Substitutions in a 64-residue minibinder against a Schleiferilactobacillus protein

The target was a pyridoxamine 5'-phosphate oxidase N-terminal domain-containing protein from Schleiferilactobacillus.

Target sequence: MSKEEIDLNQESGGQAPVDTIGQAEQLLKEATVMQFSTIDKRGFPNIVALTPLKLERSLKQVLFYTDRDTTTVHNIVESSKVSIYCFNERHHCSVGLQGYAGLVSRSEIQKSYVNDLTKYQKSLNYKHPVFLRFTTIFVKVRYQDNVTFQKLLN

Starting binder sequence: SEEEKAALRARIAELKAQVEEKYKGQDDEEVVSILIAALVAQSDPDTEVADLKETIAQLESLLQ

The two are predicted to dock like this:
């Protein structure tokens, strides 16, 4: 039996709650790399490490910078379902996100997205750079011995 | 040289404006990616001359 099933609806009482959501938000805020999983044309997961933008980053959404001609982008065009995972070993914290990703359209692209890129990201000199927007539907957080699973309301 | 880079950046700005006007209201992925590349090239003062010239070539290809 998972701890999620045991701990559901245990809000009565005076104990200080473990802030698993706040820890997950901090982990995402600090992450320099996220594991980004797509569905390939054969139906298998394809996992790569992508560098997220800091701008607009939250449990609800994350922006990424990559090349249009990558397997990752080709997979997203065929199936927009994506899973993201990041982990901080020192804090025993992990966040799994499930949701959808798509290319950011011309009308949505802002100079601030480019200004948020690191020197390293700019040095990659992608031939066909694109931004991706990931939007979260489900969140799973593990912080030490605590697990929280949540569907985000839209 | 820094003078050469400045001239290339001025050319990029001119070409970028022409591309934005020509493709106004369109969301073609190649146009979008080339405009992003131009923004990235302009945002980094250390961009090499060769990369600035490549950005110019990409923008020019859209105006052909």
């Amino acid at each position: 039996m998972s701890k999620e099933e045991i701990d559901l609806n245990q809000e009565s009482g005076g104990q200080a709650p473990v802030d698993t959501i706040g820890q997950a938000e901090q982990l995402l805020k600090e992450a320099t790399v996220m594991q980004f999983s797509t569905i390939d044309k054969r139906g298998f997961p394809n996992i790569v490490a992508l560098t997220p933008l800091k701008l607009e980053r939250s449990l609800k959404q994350v922006l990424f910078y990559t090349d249009r001609d990558t397997t990752t982008v080709h997979n997203i065009v065929e199936s927009s379902k994506v899973s993201i995972y990041c982990f901080n070993e020192r804090h025993h914290c992990s966040v799994g996100l499930q949701g959808y990703a798509g290319l950011v359209s011309r009308s949505e692209i802002q100079k601030s997205y480019v200004n948020d890129l690191t020197k390293y990201q700019k040095s990659l000199n992608y031939k066909h750079p694109v931004f991706l927007r990931f939007t979260t539907i489900f969140v799973k957080v593990r912080y030490q011995d605590n697990v929280t699973f949540q569907k985000l309301l839209n | 040289s820094e003078e050469e880079k400045a001239a290339l950046r001025a050319r990029i700005a001119e070409l970028k404006a022409q591309v934005e006007e020509k493709y106004k209201g369109q969301d073609d992925e190649e146009v979008v990616s080339i405009l992003i590349a131009a923004l990235v090239a302009q945002s980094d003062p250390d961009t090499e001359v060769a990369d600035l010239k490549e950005t110019i070539a990409q923008l020019e290809s859209l105006l052909q």

All structures and binding outcomes here are computed predictions, with no experimental measurement behind them.

Trial 1 made the binder substitutions K16Y, Q26S and L35E. K16, in helix 1, had no stable contact with the target. The backbone of loop residue Q26 hydrogen-bonded to target R106, and L35, in helix 2, lay against the same arginine. Predicted affinity improved greatly, and the variant became the current lead. E35 kept the packing and added a salt bridge to R106, which binder V31 now also touched. S26 kept the backbone bond, and Y16 stayed clear of the target. Pairing the arginine with a carboxylate was the likeliest source of the gain, although it was not tested alone.

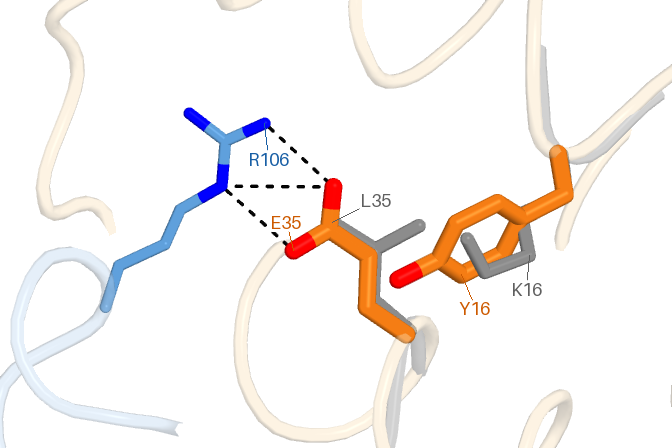
L35E and K16Y with target R106, showing old side chains in gray, new ones in orange and target residues in blue. Here and below, any dashes link polar atoms that lie close in one sampled model; the text follows the consensus of the predictions, so the two can differ.

Trial 2 introduced E29L in helix 2, where the glutamate rested against target R68. The variant was flagged as a probably tighter binder and became the current lead. L29 touched target R68 and L103 and hydrogen-bonded to R68 through its backbone, while binder S33 gained a hydrogen bond to the backbone of target P129. Leucine probably suited the nonpolar surface formed by L103 and the arginine's aliphatic stem.

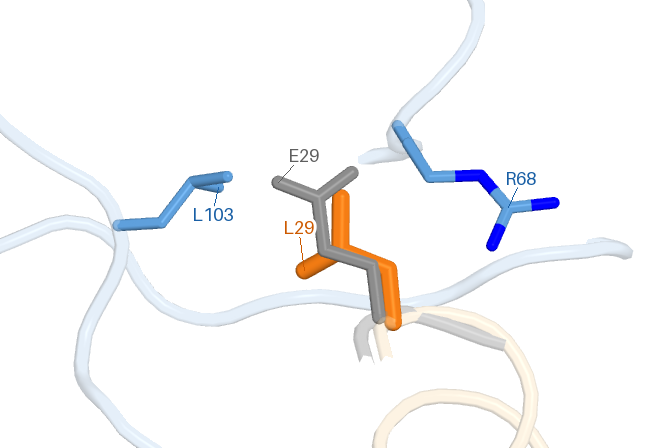
E29L with target R68 and L103.

Trial 3 combined D51N and K53E in helix 3, where neither residue had a lasting target contact. The predicted effect on binding was neutral, and neither was kept. N51 only grazed target N125, and E53 remained off the interface. Binder L29 and E30 lost their polar bonds to target R68, and S33 traded its hydrogen bond to target P129 for packing, suggesting that these bonds were individually of modest value.

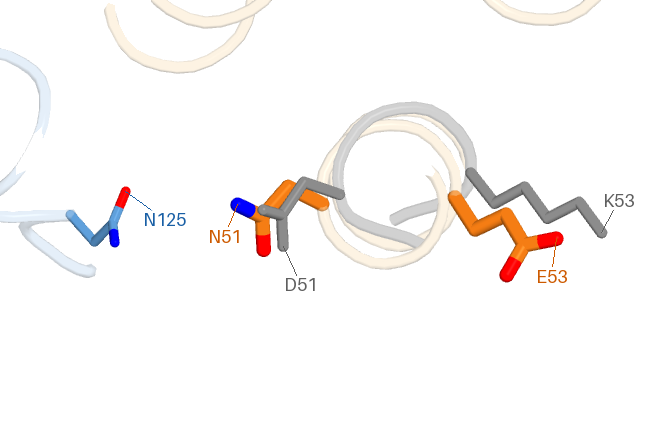
D51N and K53E with target N125.

Trial 4 tested S26M at the loop position whose backbone bonded to target R106. Modelled recognition of the target was about equal to that of the current lead, which was retained. M26 made the same bond, as expected for a contact that does not use the side chain.

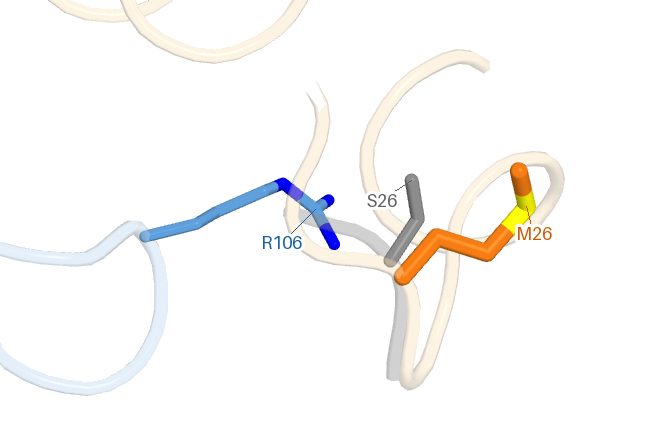
S26M with target R106.

Trial 5 combined Y23A, E35H and S43G. The backbone of Y23, in helix 1, bonded to target R106. In helix 2, E35 formed a salt bridge with R106, and S43 hydrogen-bonded to target K122. The predicted outcome was much looser binding, and the set was discarded. The variant could not be placed reliably on the target. Histidine removed a negative charge, glycine removed a hydroxyl and may have weakened the helix, and alanine may have left the binder's fold less supported. Their effects could not be separated.

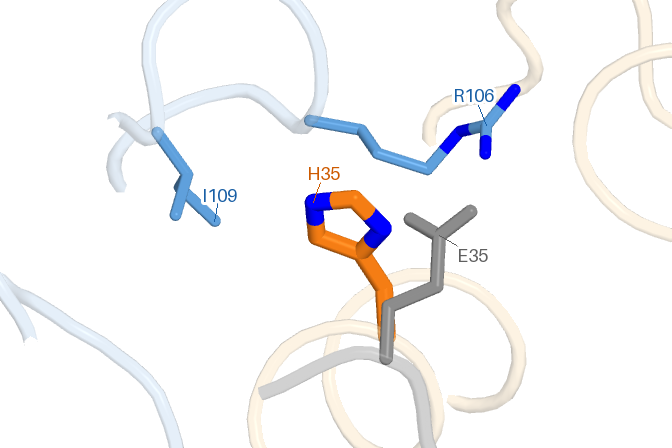
E35H with target R106 and I109.

Trial 6 examined D27I in the loop, where the aspartate hydrogen-bonded to the backbone of target R106. The result was a looser predicted binder, and D27 stayed. I27 made no persistent contact, and the hydrogen bonds from binder L29 and S33 were also lost, despite new packing by S33 and D46. The exposed target backbone probably required a hydrogen-bond acceptor, which an isoleucine side chain lacks.

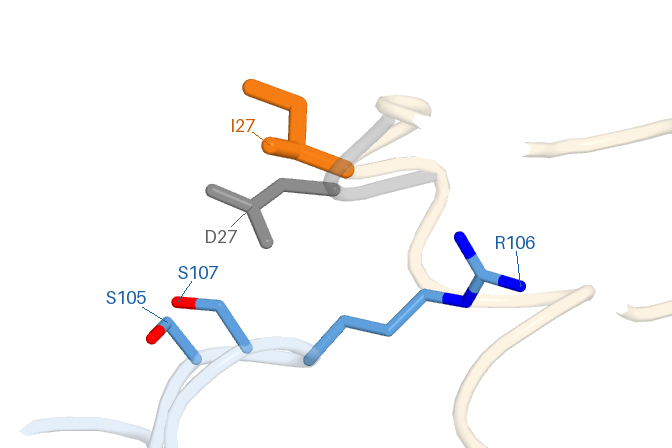
D27I with target S105, R106 and S107.

Trial 7 paired V40W with D44Q. V40, in helix 2, sat against target V114 and K122, and D44, in the following loop, lightly touched target K119 and K122. Predicted affinity was sharply reduced, and the current lead stood. No dependable binding pose emerged. Tryptophan may have been too large for the valine's site, and glutamine removed a negative charge near the lysines, so either could have contributed.

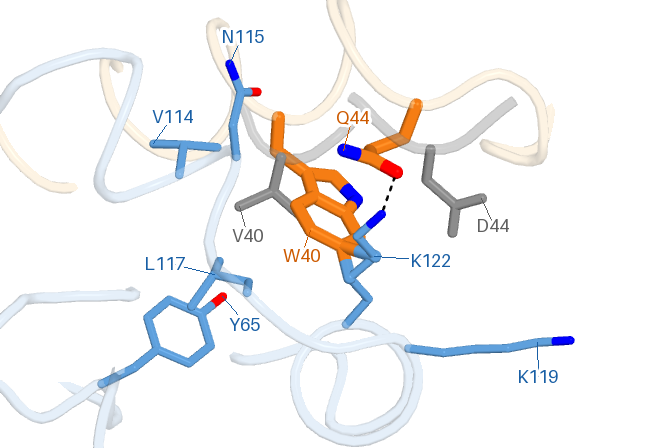
V40W and D44Q with target Y65, V114, N115, L117, K119 and K122.

Trial 8 made the single substitution V40I at that contact with target V114 and K122. It was flagged as probably binding more loosely than the current lead and was dropped. I40 kept both partners and also reached target Y65 and L117, and binder D44 settled against K122. Further along the interface, binder L29 and S33 lost their hydrogen bonds. The extra carbon may have shifted helix 2, but the contacts did not fully explain the result, since the same bonds were lost without penalty in trial 3.

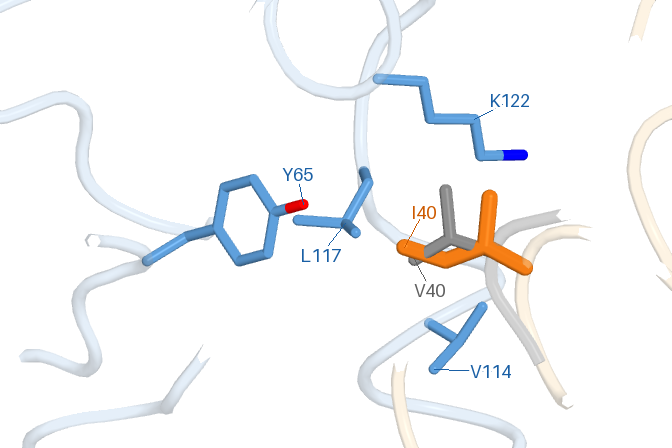
V40I with target Y65, V114, L117 and K122.

Trial 9 introduced S26D, again replacing the serine whose backbone bonded to target R106. The predicted effect on binding was unfavorable, and S26 was retained. D26 only brushed R106, without the backbone bond, and binder S33 lost its hydrogen bond to target P129. Glutamine, serine and methionine had all supported the bond to R106, so aspartate may have altered the loop's shape, perhaps through repulsion from neighboring binder D27 and D28.

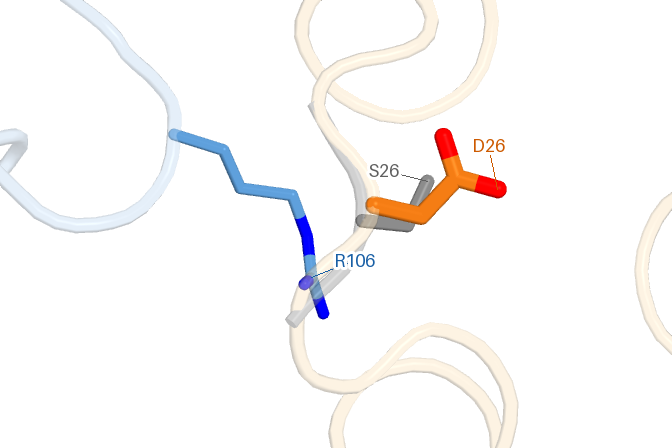
S26D with target R106.

Trial 10 combined E30S and V31K in helix 2. E30 formed a salt bridge with target R68, and V31 lay against target R106. Modelled recognition was far poorer than in the current lead, and both were rejected. S30 made only marginal contact with R68, K31 had no stable partner, and binder L29 lost its hold on R68. Removing an acid and adding a base probably fitted these arginines badly. The E30 bridge had seemed dispensable in trial 3, which cast suspicion on V31K without isolating it.

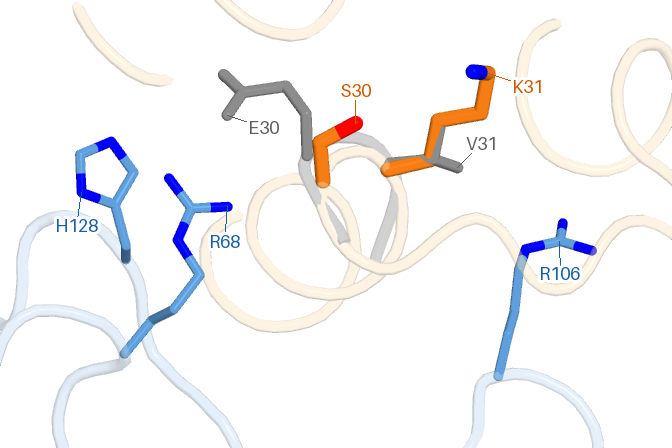
E30S and V31K with target R68, R106 and H128.

Trial 11 paired D27E with S33Y. D27 bonded to the backbone of target R106, while S33, in helix 2, touched target H128 and bonded to the backbone of P129. The predicted outcome was tighter binding, and this variant became the current lead. E27 lay along target S105 and R106 and hydrogen-bonded to the backbones of R106 and S107. Y33 covered target R68, H128, P129 and V130. The longer acid and the broad ring apparently outweighed the loss of the serine's hydrogen bond, the polar bonds from binder L29 and E30 to R68, and L29's contact with L103. Neither substitution could be credited alone.

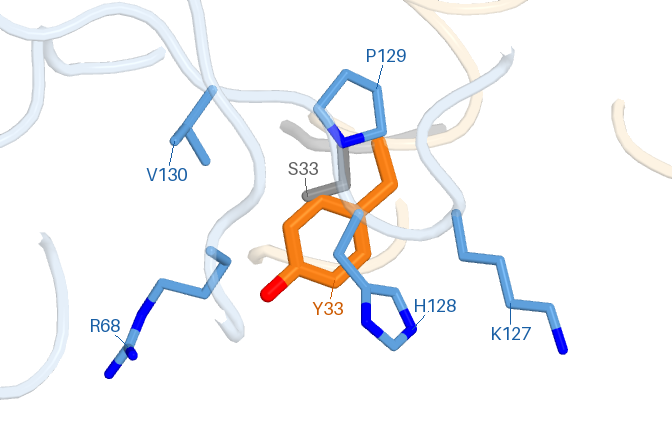
S33Y with target R68, K127, H128, P129 and V130.

Trial 12 examined E20D, E27D and L39I. E20, in helix 1, skimmed target R106, E27 engaged target S105 to S107, and L39, in helix 2, contacted target K111 and V114. The result was a much looser predicted binder, and none was adopted. D20 gained a salt bridge to R106, but D27 kept only its hydrogen bonds, I39 no longer reached K111, and binder D44 lost a salt bridge to target K119. Shorter reach at positions 27 and 39 may have cost more than the new bridge supplied.

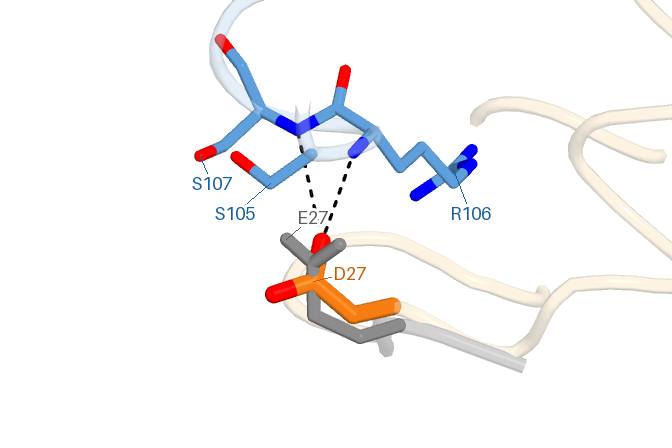
E27D with target S105, R106 and S107.

Trial 13 combined S26Q and A37M. S26 made its backbone bond to target R106, and A37, in helix 2, scarcely reached target P129. Predicted affinity was essentially unchanged, and the current lead was kept. Q26 preserved the bond, M37 rested on P129, and binder D44 added packing against target K119. The extra contact may have been too peripheral to matter.

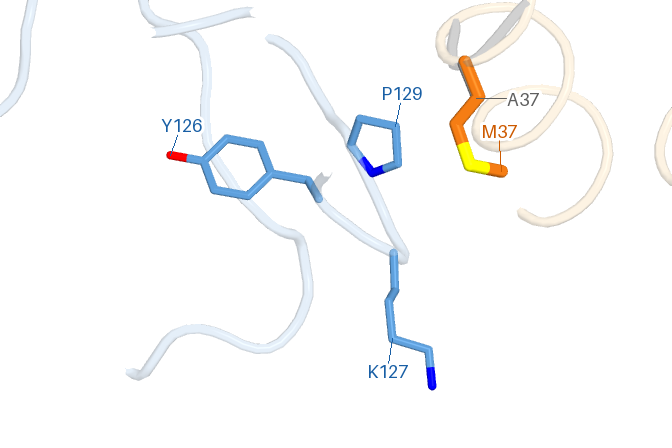
A37M with target Y126, K127 and P129.

Trial 14 paired V40E with S43W. V40 contacted target V114 and K122, and S43 hydrogen-bonded to K122. The variant was flagged as probably binding far more loosely and was set aside. Its position on the target was uncertain. Glutamate would have put a charge against nonpolar V114, and tryptophan would have replaced a small polar contact with a bulky ring; either might have disrupted the fit.

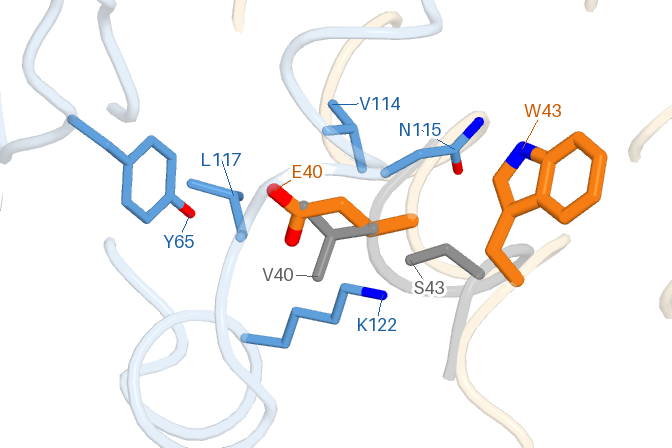
V40E and S43W, overlaid on the earlier design's pose, with target Y65, V114, N115, L117 and K122.

Trial 15 combined E27R and Y33M, replacing the acid bound to the backbone of target R106 and S107 and the ring covering target R68 and H128 to V130. The predicted effect on binding was strongly unfavorable, and the pair was not kept. Modelling gave no trustworthy arrangement of the complex. Arginine would have removed the acceptor and brought positive charge near R106, while methionine lacked the ring's flat face. The share of each was unknown.

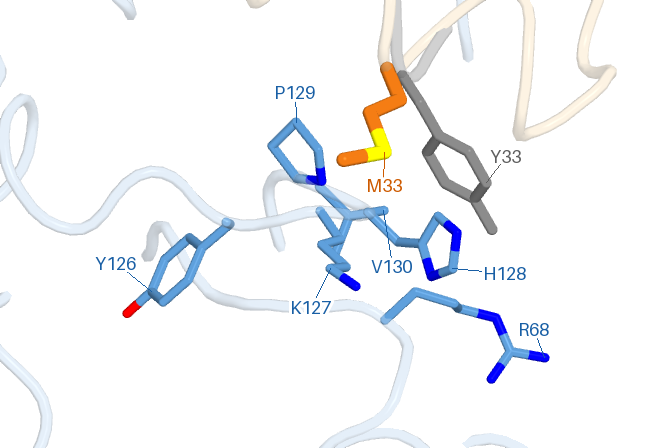
Y33M, overlaid on the earlier design's pose, with target R68, Y126, K127, H128, P129 and V130.

Trial 16 made Y33D, S43D and S61E. Y33 covered target R68 and H128 to V130, S43 bonded to target K122, and S61, in helix 3, lay off the interface. Modelled recognition was poorer than in the current lead, which was retained. D33 formed a salt bridge with R68 and a hydrogen bond to H128 and still touched P129, but not V130. D43 formed a salt bridge with K122 and touched target V114 and N115, while E61 made no contact. The new charge pairs may not have repaid the loss of the ring and the cost of stripping water from the carboxylates.

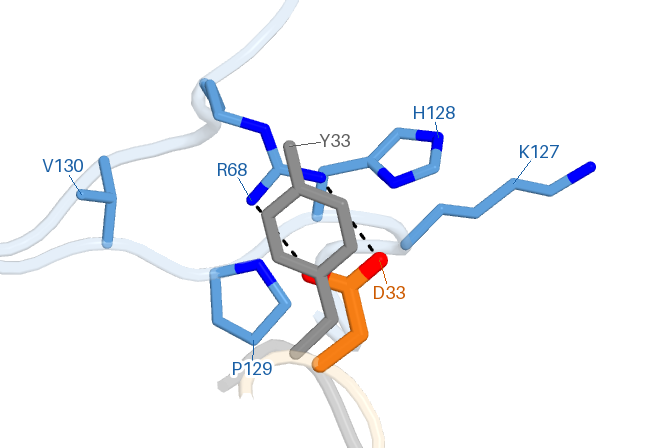
Y33D with target R68, K127, H128, P129 and V130.

The best design overall was that of trial 11, carrying K16Y, Q26S, D27E, E29L, S33Y and L35E. It had a confidently modelled interface and was predicted to bind far better than the starting design.

Final binder sequence: SEEEKAALRARIAELYAQVEEKYKGSEDLEVVYIEIAALVAQSDPDTEVADLKETIAQLESLLQ

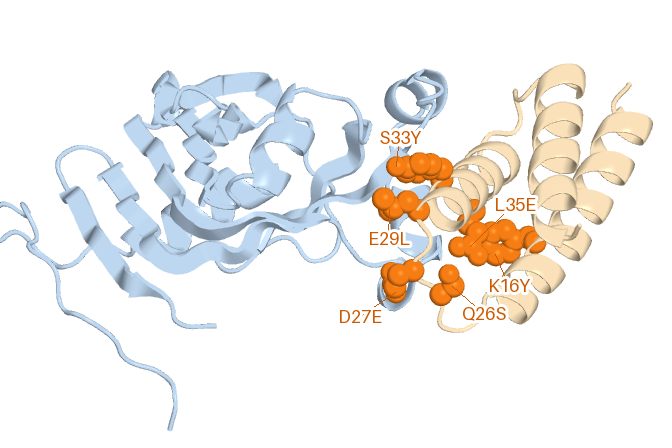
The final complex, with the target in pale blue, the binder in pale orange and side chains that differ from the start as orange spheres.

The predictions favored a binder that surrounded target R106, with backbone hydrogen bonds from positions 23 and 26, valines at 31 and 32, and glutamates at 27 and 35, the first binding the target's backbone and the second pairing with the arginine. Along helix 2 they favored tyrosine at 33 over target R68 and H128 to V130, the unvaried I36 against I109, P129 and F131, leucine at 39 against K111 and V114, and a compact valine at 40. S43 bonded to target K122, and the acidic D44 and D46 paired with K119. Leucine at 29 helped when introduced, though it was not a prominent contact in the final model.

The predictions disfavored isoleucine at 27 or 40 and aspartate at 26, each tested alone. Evidence from combined substitutions also argued against positive charge at 27 or 31, loss of the acid at 35 or the ring at 33, and bulky rings at 40 or 43. Added contacts, even salt bridges, did not by themselves ensure better predicted binding.